# Antibody Fv design against an Actinomycetota DUF5318 domain-containing protein

Target sequence: MLATVDYTLAKRALLNDVRTGMTSWTDVCDAHPELMRAAKHVGESSRRDCPVCSKTKLRLVTYVYGDGLREENGRVWPLDVGLSMAADRPGSWCYVVEVCVECQWNHLSEAFVARAV

Starting Fv, numbered sequentially along each chain: VH: EVQLQESGPSLVKPSQTLSLTCSVTGDTDTFHGVSWIRKFPGNKLEYMGYIEDTGDTEYHPSLKSRISITRDTSKNQYYLQLNSVTTEDTATYYCASIKHDVWGAGTTVTVSS VL: DIVLTQSPATLSVTPGDSVSLSCRASQSVGKQLHWYQQKSHESPRLLIKYASYRASGIPSRFSGSGSGTDFTLSINSVETEDFGMYFCQQVDSDPYTFGGGTKLEIK

Backbone model:
């Protein structure tokens, strides 16, 4: 059984703040270099345009957190690898992140955990 | 599905420039760029470098002074140039997707006078 | 550059045997290690990604394990189509590097 969190409303609120000038686009287009490298090399292409620059499709990667991951805890992974890692370790969280490789927009898309029965 | 195919000369003279083309066909929506890898006689593989669909490149330090990897997005083609070749550049040259899950068939290049 | 040392250089087995191939990195690469098969006159084929995750379409008799500096590719019950070269590759640090390969051959 999976518990899931959807970040669509949080994303919409943040983008409204950018559109109205309450938040600078440079404050939201700030993907860490490790995240950018992962998105460029192993990111899964989505069908959604970047909501800030509109120049390219967003790419999806994962972060995985949990007991038993040791030095791999909190690192970025390809979508399929991250999902498999979380499934192998009940109680681990998988965070799906969308990234724009053009402008460095990044935001959580969803998070979930596999639960032991 | 994406397919990759290398093309170019099979024989190059020492001191000349080796120029190869990687042609990409199929479903390119998920294609993010090309790596170039070569296999020497004796089964040694060398990662030469890559170019991402954003245009960013990275080269093996030992090749940096004489390698160029470029692209033509309108043709879905990626190019390798290796300047000032010697007989030690004789190898089978492969292009591969950046995720390394799709490879071309390879093209053997001999550097000889 | 990170050096990957594969052993043994050659492994002679009978179909049906189970085997393990070793790859040792000169420094930790975490789980950033891939395994490839290359048969004669073919291009490399990705088998295992990130130390332990089978690539799409790879039979379950192939498995990978390890982290850090020591990695193993296991083939449970070798089949005749499995003979050929096997290479490891690290993707932790630029430049990416390959091991020297292990030849799996029929006894």

All structures and effects on binding described here were computed, not measured.

## CDR-H2 and the light-chain tyrosines

The first mutant combined heavy-chain D53F + light-chain Y96I. Asp53 had formed a salt bridge with target Arg59, and Tyr96 a hydrogen bond with target His41. Versus the parent sequence, this was predicted to be a far weaker binder. It had no reliable pose, perhaps because neither hydrophobic replacement could make those polar contacts.

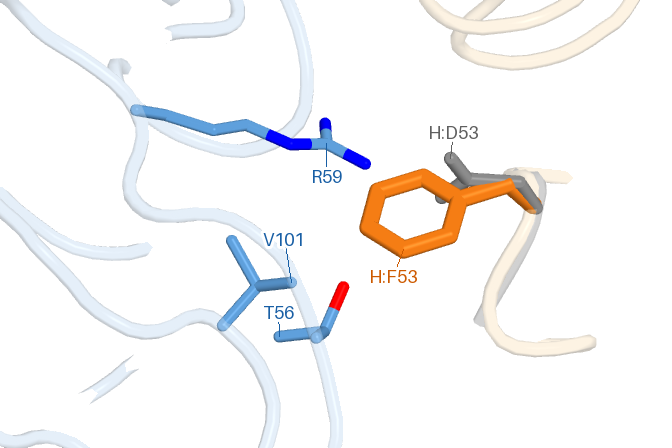
Heavy-chain D53F overlaid on the parent pose, with the old side chain gray, the new one orange, and target Thr56, Arg59 and Val101 blue. Here and below, any dashes link polar atoms that lie close in one sampled model; the discussion ignores those that don't recur across predictions.

Heavy-chain D53R + I98L altered the same aspartate and an isoleucine resting against target His41. The modelled grip loosened sharply. No dependable pose emerged, and repulsion between the new arginine and target Arg59 may have contributed.

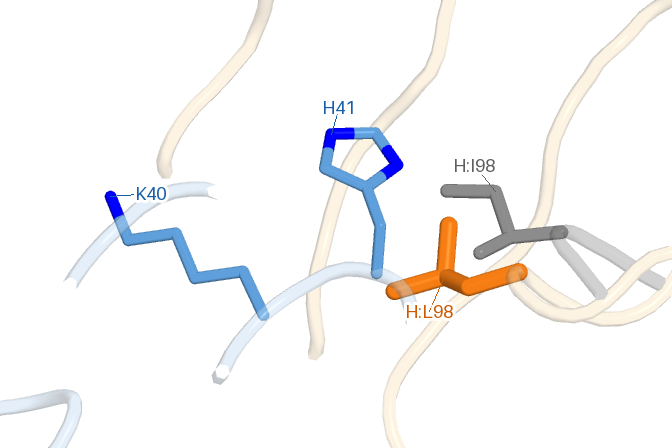
Heavy-chain I98L beside target Lys40 and His41.

In light-chain S28A + Y53K, the serine had grazed target Glu71, while the tyrosine had covered target Val81, Ser84 and Met85. Predicted binding was greatly weakened. The pose was uncertain, but lysine seemed a poor substitute for a ring on that largely hydrophobic helical patch.

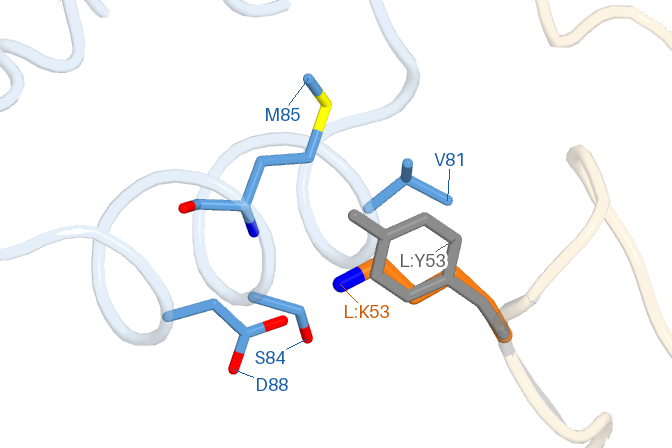
Light-chain Y53K overlaid on the parent pose, near target Val81, Ser84 and Met85.

Heavy-chain D53E + light-chain Y96G revisited the partners of target Arg59 and His41. Computed recognition was poorer than in the parent sequence. No pose could be trusted; the charge was preserved, so either glutamate's extra length or the missing ring may have mattered.

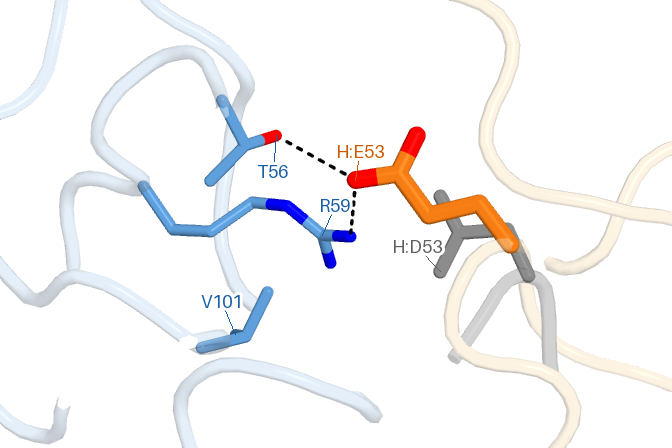
Heavy-chain D53E with target Thr56, Arg59 and Val101.

Light-chain G30K + Y53V replaced a glycine skimming target Glu71 and Glu72, and the tyrosine over target Val81. This mutant was expected to bind far more weakly than its parent. Its placement was unresolved, though valine was plausibly too short to cover the helix.

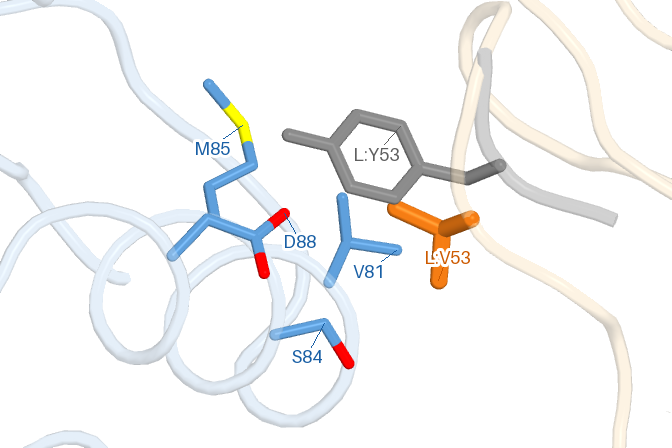
Light-chain Y53V facing target Val81, Ser84 and Met85.

Heavy-chain D56F + light-chain Y53S changed an aspartate paired with target Lys40, along with the same helix-covering tyrosine. The predicted grip became much looser. Giving up both a salt bridge and aromatic packing could explain why no convincing pose was found.

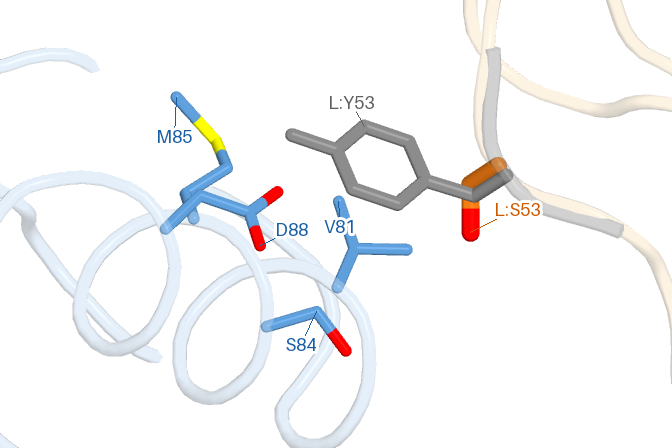
Light-chain Y53S overlaid on the parent pose, near target Val81, Ser84 and Met85.

## CDR-H1, CDR-L1 and neighbouring CDR-H2

In heavy-chain H32Q + light-chain Q32K, the histidine had hydrogen-bonded to target Arg59 and the Gly43 backbone, while the original glutamine had brushed target Arg75 and Trp77. Modelled binding was severely weakened. Without a reliable pose the cause stayed open, though lysine may have been repelled by target Arg75.

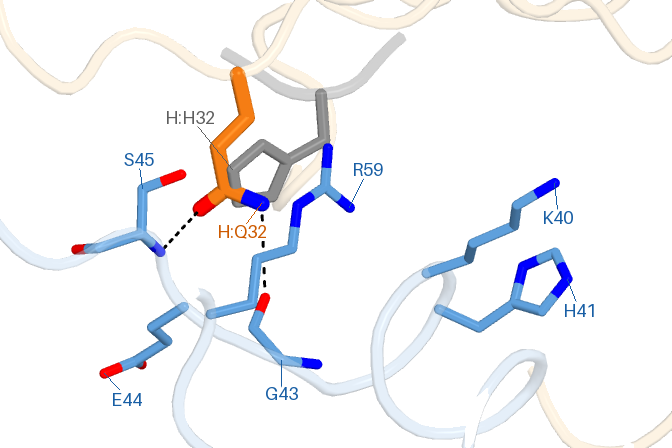
Heavy-chain H32Q near target Gly43, Ser45 and Arg59.

Heavy-chain D53S + light-chain K31L replaced the aspartate paired with target Arg59 and a lysine that lay against target Trp77, its backbone bonded to target Glu72. Predicted recognition improved, and this became the parent sequence. Ser53 hydrogen-bonded to Arg59, and Leu31 packed against Glu72 and Trp77. Heavy-chain Glu58 gained a salt bridge with target Arg37, while heavy-chain His32 lost its bond to Arg59. The compact serine, leucine's hydrophobic fit, or both may have helped.

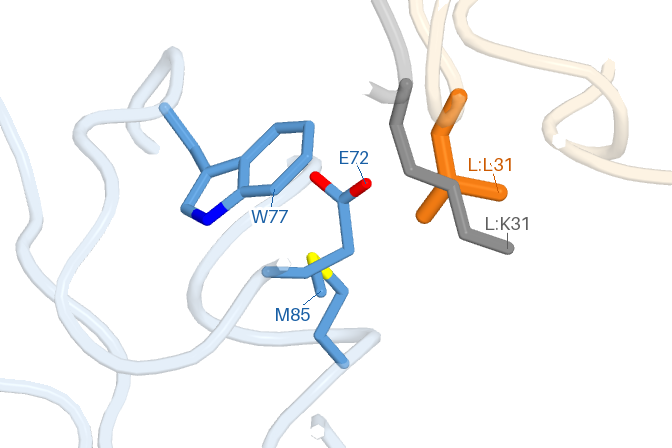
Light-chain K31L with target Glu72, Trp77 and Met85.

Heavy-chain T54Q + E58Q changed a threonine touching target Val101 and the glutamate newly paired with target Arg37. Versus the parent sequence, it was the weaker predicted binder. Gln54 still touched Val101, but Gln58 made no lasting contact, and heavy-chain Glu52 lost a salt bridge with target Arg59. Reduced charge pairing was the likely cost.

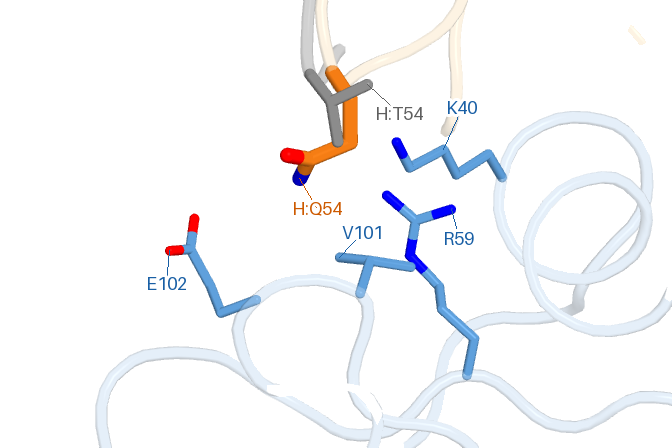
Heavy-chain T54Q near target Lys40, Arg59 and Val101.

Heavy-chain T54I + D56Y altered the residues contacting target Val101 and Lys40, respectively. The computed grip slackened greatly. The complex had no well-defined pose, possibly because bulky, neutral tyrosine could not replace the salt bridge to Lys40.

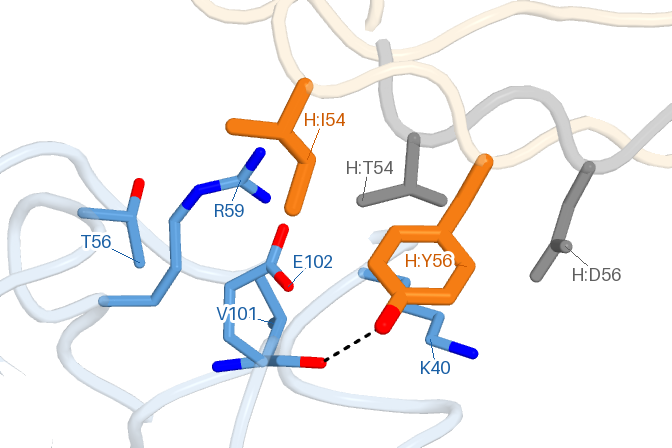
Heavy-chain T54I + D56Y beside target Lys40, Arg59 and Val101.

In heavy-chain D27R + H32N, the aspartate had lacked a stable contact, while the histidine had bonded to the target Gly43 backbone and leaned on target Ser45 and Arg59. Predicted binding improved, and both mutations were carried forward. Asn32 hydrogen-bonded to the backbone of target Lys40 and Gly43 and packed against His41, whereas Arg27 found no steady partner. Heavy-chain Tyr50 switched its hydrogen bond from target His41 to Arg37, heavy-chain Glu52 traded target Arg59 for His41, and heavy-chain Glu58 lost its salt bridge. The small amide's fit against the backbone was a plausible explanation, although neither mutation was tested alone.

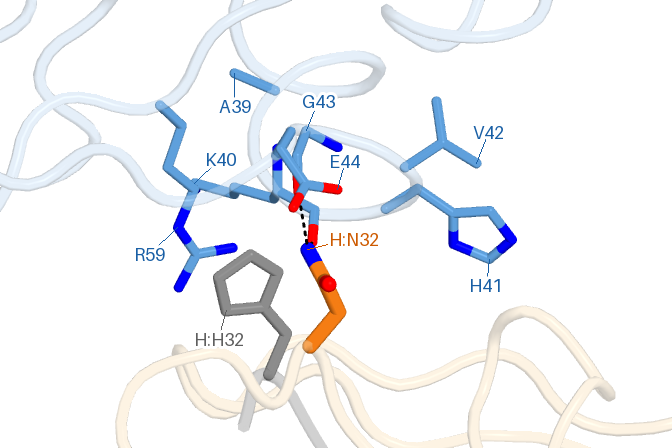
Heavy-chain H32N with target Lys40, His41 and Gly43.

## Heavy-chain position 32 and the light-chain aromatic contacts

Heavy-chain N32H + light-chain Y53F exchanged the backbone-binding asparagine and the tyrosine over target Val81, Ser84 and Met85. Modelled recognition was far poorer than in the parent sequence. Phe53 kept that packing, but His32 bonded to target Ser45 and rested on Arg59, and nearby polar contacts rearranged. Losing asparagine's backbone bonds probably hurt, though the missing tyrosine hydroxyl could also have mattered.

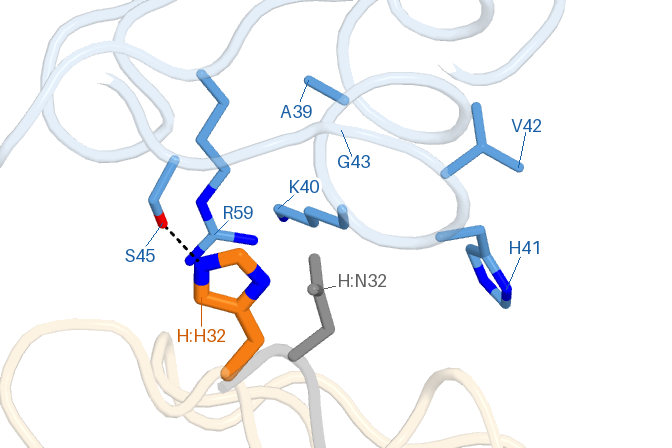
Heavy-chain N32H near target Lys40, Ser45 and Arg59.

Heavy-chain N32Q + light-chain Y53R again changed the partners of the target's Lys40 and Gly43 backbone and its Val81 patch. The mutant was predicted to be much the weaker binder. Its pose was unsettled; glutamine may have been too long, or arginine too polar.

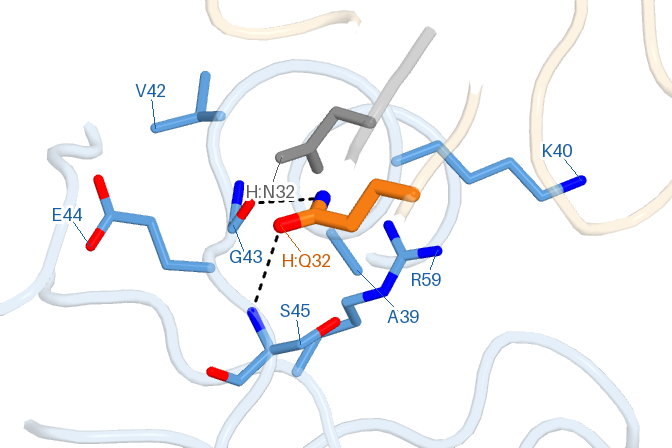
Heavy-chain N32Q beside target Lys40, Gly43 and Arg59.

Heavy-chain N32H + light-chain Y96F altered the same asparagine and the tyrosine hydrogen-bonded to target His41. The expected grip loosened greatly. His32 bonded to target Ser45 and the Gly43 backbone but not to Lys40, and Phe96 had no persistent contact. Other contacts formed, including one between heavy-chain Glu52 and target Arg59, but apparently did not offset the lost hydrogen bonds.

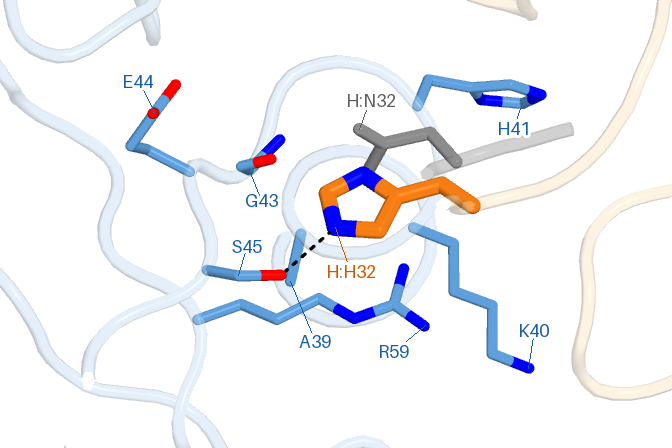
Heavy-chain N32H with target Gly43, Ser45 and Arg59.

## The interface rim and central contacts

In light-chain G30H + D94A, the glycine had lightly touched target Glu71 and Glu72, and the aspartate had paired with target Arg37. Predicted binding was essentially unchanged, and the parent sequence was kept. His30 only grazed those glutamates and target Arg75. The salt bridge disappeared, as did the hydrogen bonds from heavy-chain Tyr50 and light-chain Tyr96. The contacts did not explain why these losses were tolerated.

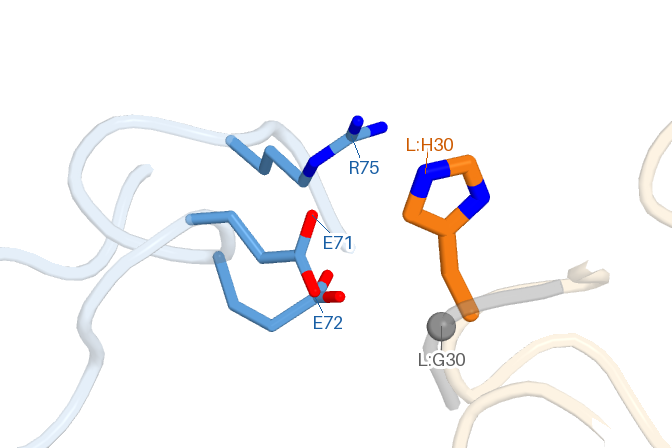
Light-chain G30H near target Glu71, Glu72 and Arg75.

Heavy-chain Y50K + light-chain Y50F replaced two tyrosines. The first had bonded to target Arg37 and lain against His41, and the second had covered target Trp77, Pro78 and Val81. Computed recognition fell far below the parent's. No credible pose resulted; placing lysine near Arg37 looked the harsher change, but the effects were not separated.

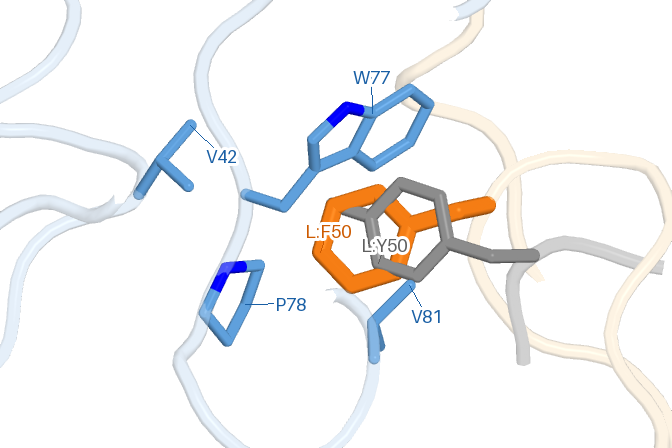
Light-chain Y50F with target Trp77, Pro78 and Val81.

Heavy-chain F31L + H100G changed a phenylalanine just reaching target Arg59 and a histidine with no stable target contact. This was the stronger predicted binder and became the parent sequence. Neither new residue steadily engaged the target, but heavy-chain Asn32 gained packing against target Val42, while heavy-chain Tyr50 lost its bond to target Arg37. Direct contacts explained little, although smaller side chains may have let the loops settle better.

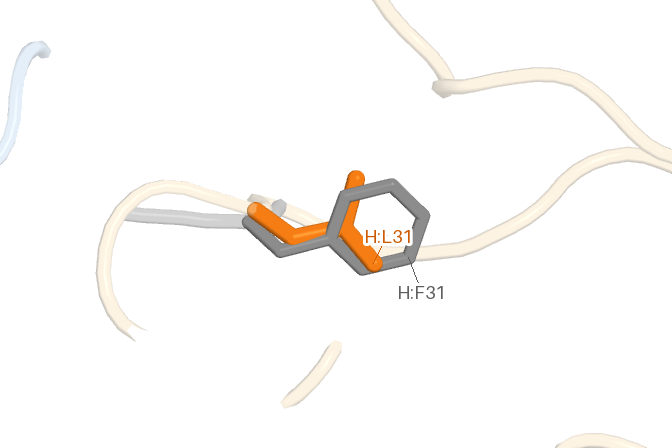
Heavy-chain F31L, with no target residue close enough to be drawn.

Heavy-chain N32H + light-chain Y53H altered the asparagine nestled against target Lys40 through Gly43, and the tyrosine spanning target Val81, Ser84 and Met85. The modelled grip became far looser. His32 kept the Gly43 bond but otherwise leaned on target Arg59, and His53 reached only Val81. Heavy-chain Asp29 and light-chain Lys49 and Tyr96 also lost contacts, suggesting a poorer fit across both chains.

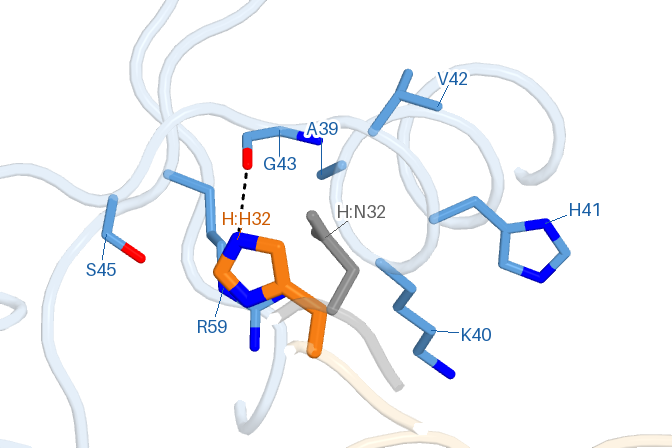
Heavy-chain N32H beside target Val42, Gly43 and Arg59.

## The whole interface

The best design carried heavy-chain D27R + F31L + H32N + D53S + H100G and light-chain K31L. It had a confidently modelled interface and was predicted to bind far better than the starting Fv.

Final sequence: VH: EVQLQESGPSLVKPSQTLSLTCSVTGRTDTLNGVSWIRKFPGNKLEYMGYIESTGDTEYHPSLKSRISITRDTSKNQYYLQLNSVTTEDTATYYCASIKGDVWGAGTTVTVSS VL: DIVLTQSPATLSVTPGDSVSLSCRASQSVGLQLHWYQQKSHESPRLLIKYASYRASGIPSRFSGSGSGTDFTLSINSVETEDFGMYFCQQVDSDPYTFGGGTKLEIK

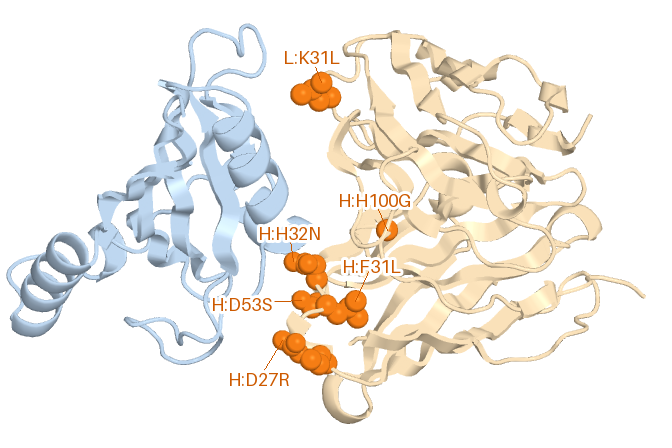
The final complex, with the target pale blue, the binder pale orange, and side chains that differ from the start as orange spheres.

The predictions favored a binder that enclosed target Lys40 through Gly43, with a short amide, heavy-chain Asn32, bonding to the backbone. Heavy-chain Tyr50, Glu52 and Ile98 and light-chain Tyr96 surrounded target His41. Heavy-chain Asp56 and Lys99 supplied opposite charges for target Lys40 and Glu44, and small, polar heavy-chain Ser53 suited target Arg59.

On the target surface from Trp77 to Met85, they favored aromatic and hydrophobic cover from light-chain Tyr50, Tyr53 and Leu31, with light-chain Lys49 pairing with target Asp80.

They disfavored every mutant that enlarged heavy-chain residue 53 or replaced heavy-chain Asn32, heavy-chain Asp56, light-chain Tyr53, light-chain Tyr96 or either Tyr50. Because mutations always came in pairs, these preferences for individual positions remained inferences.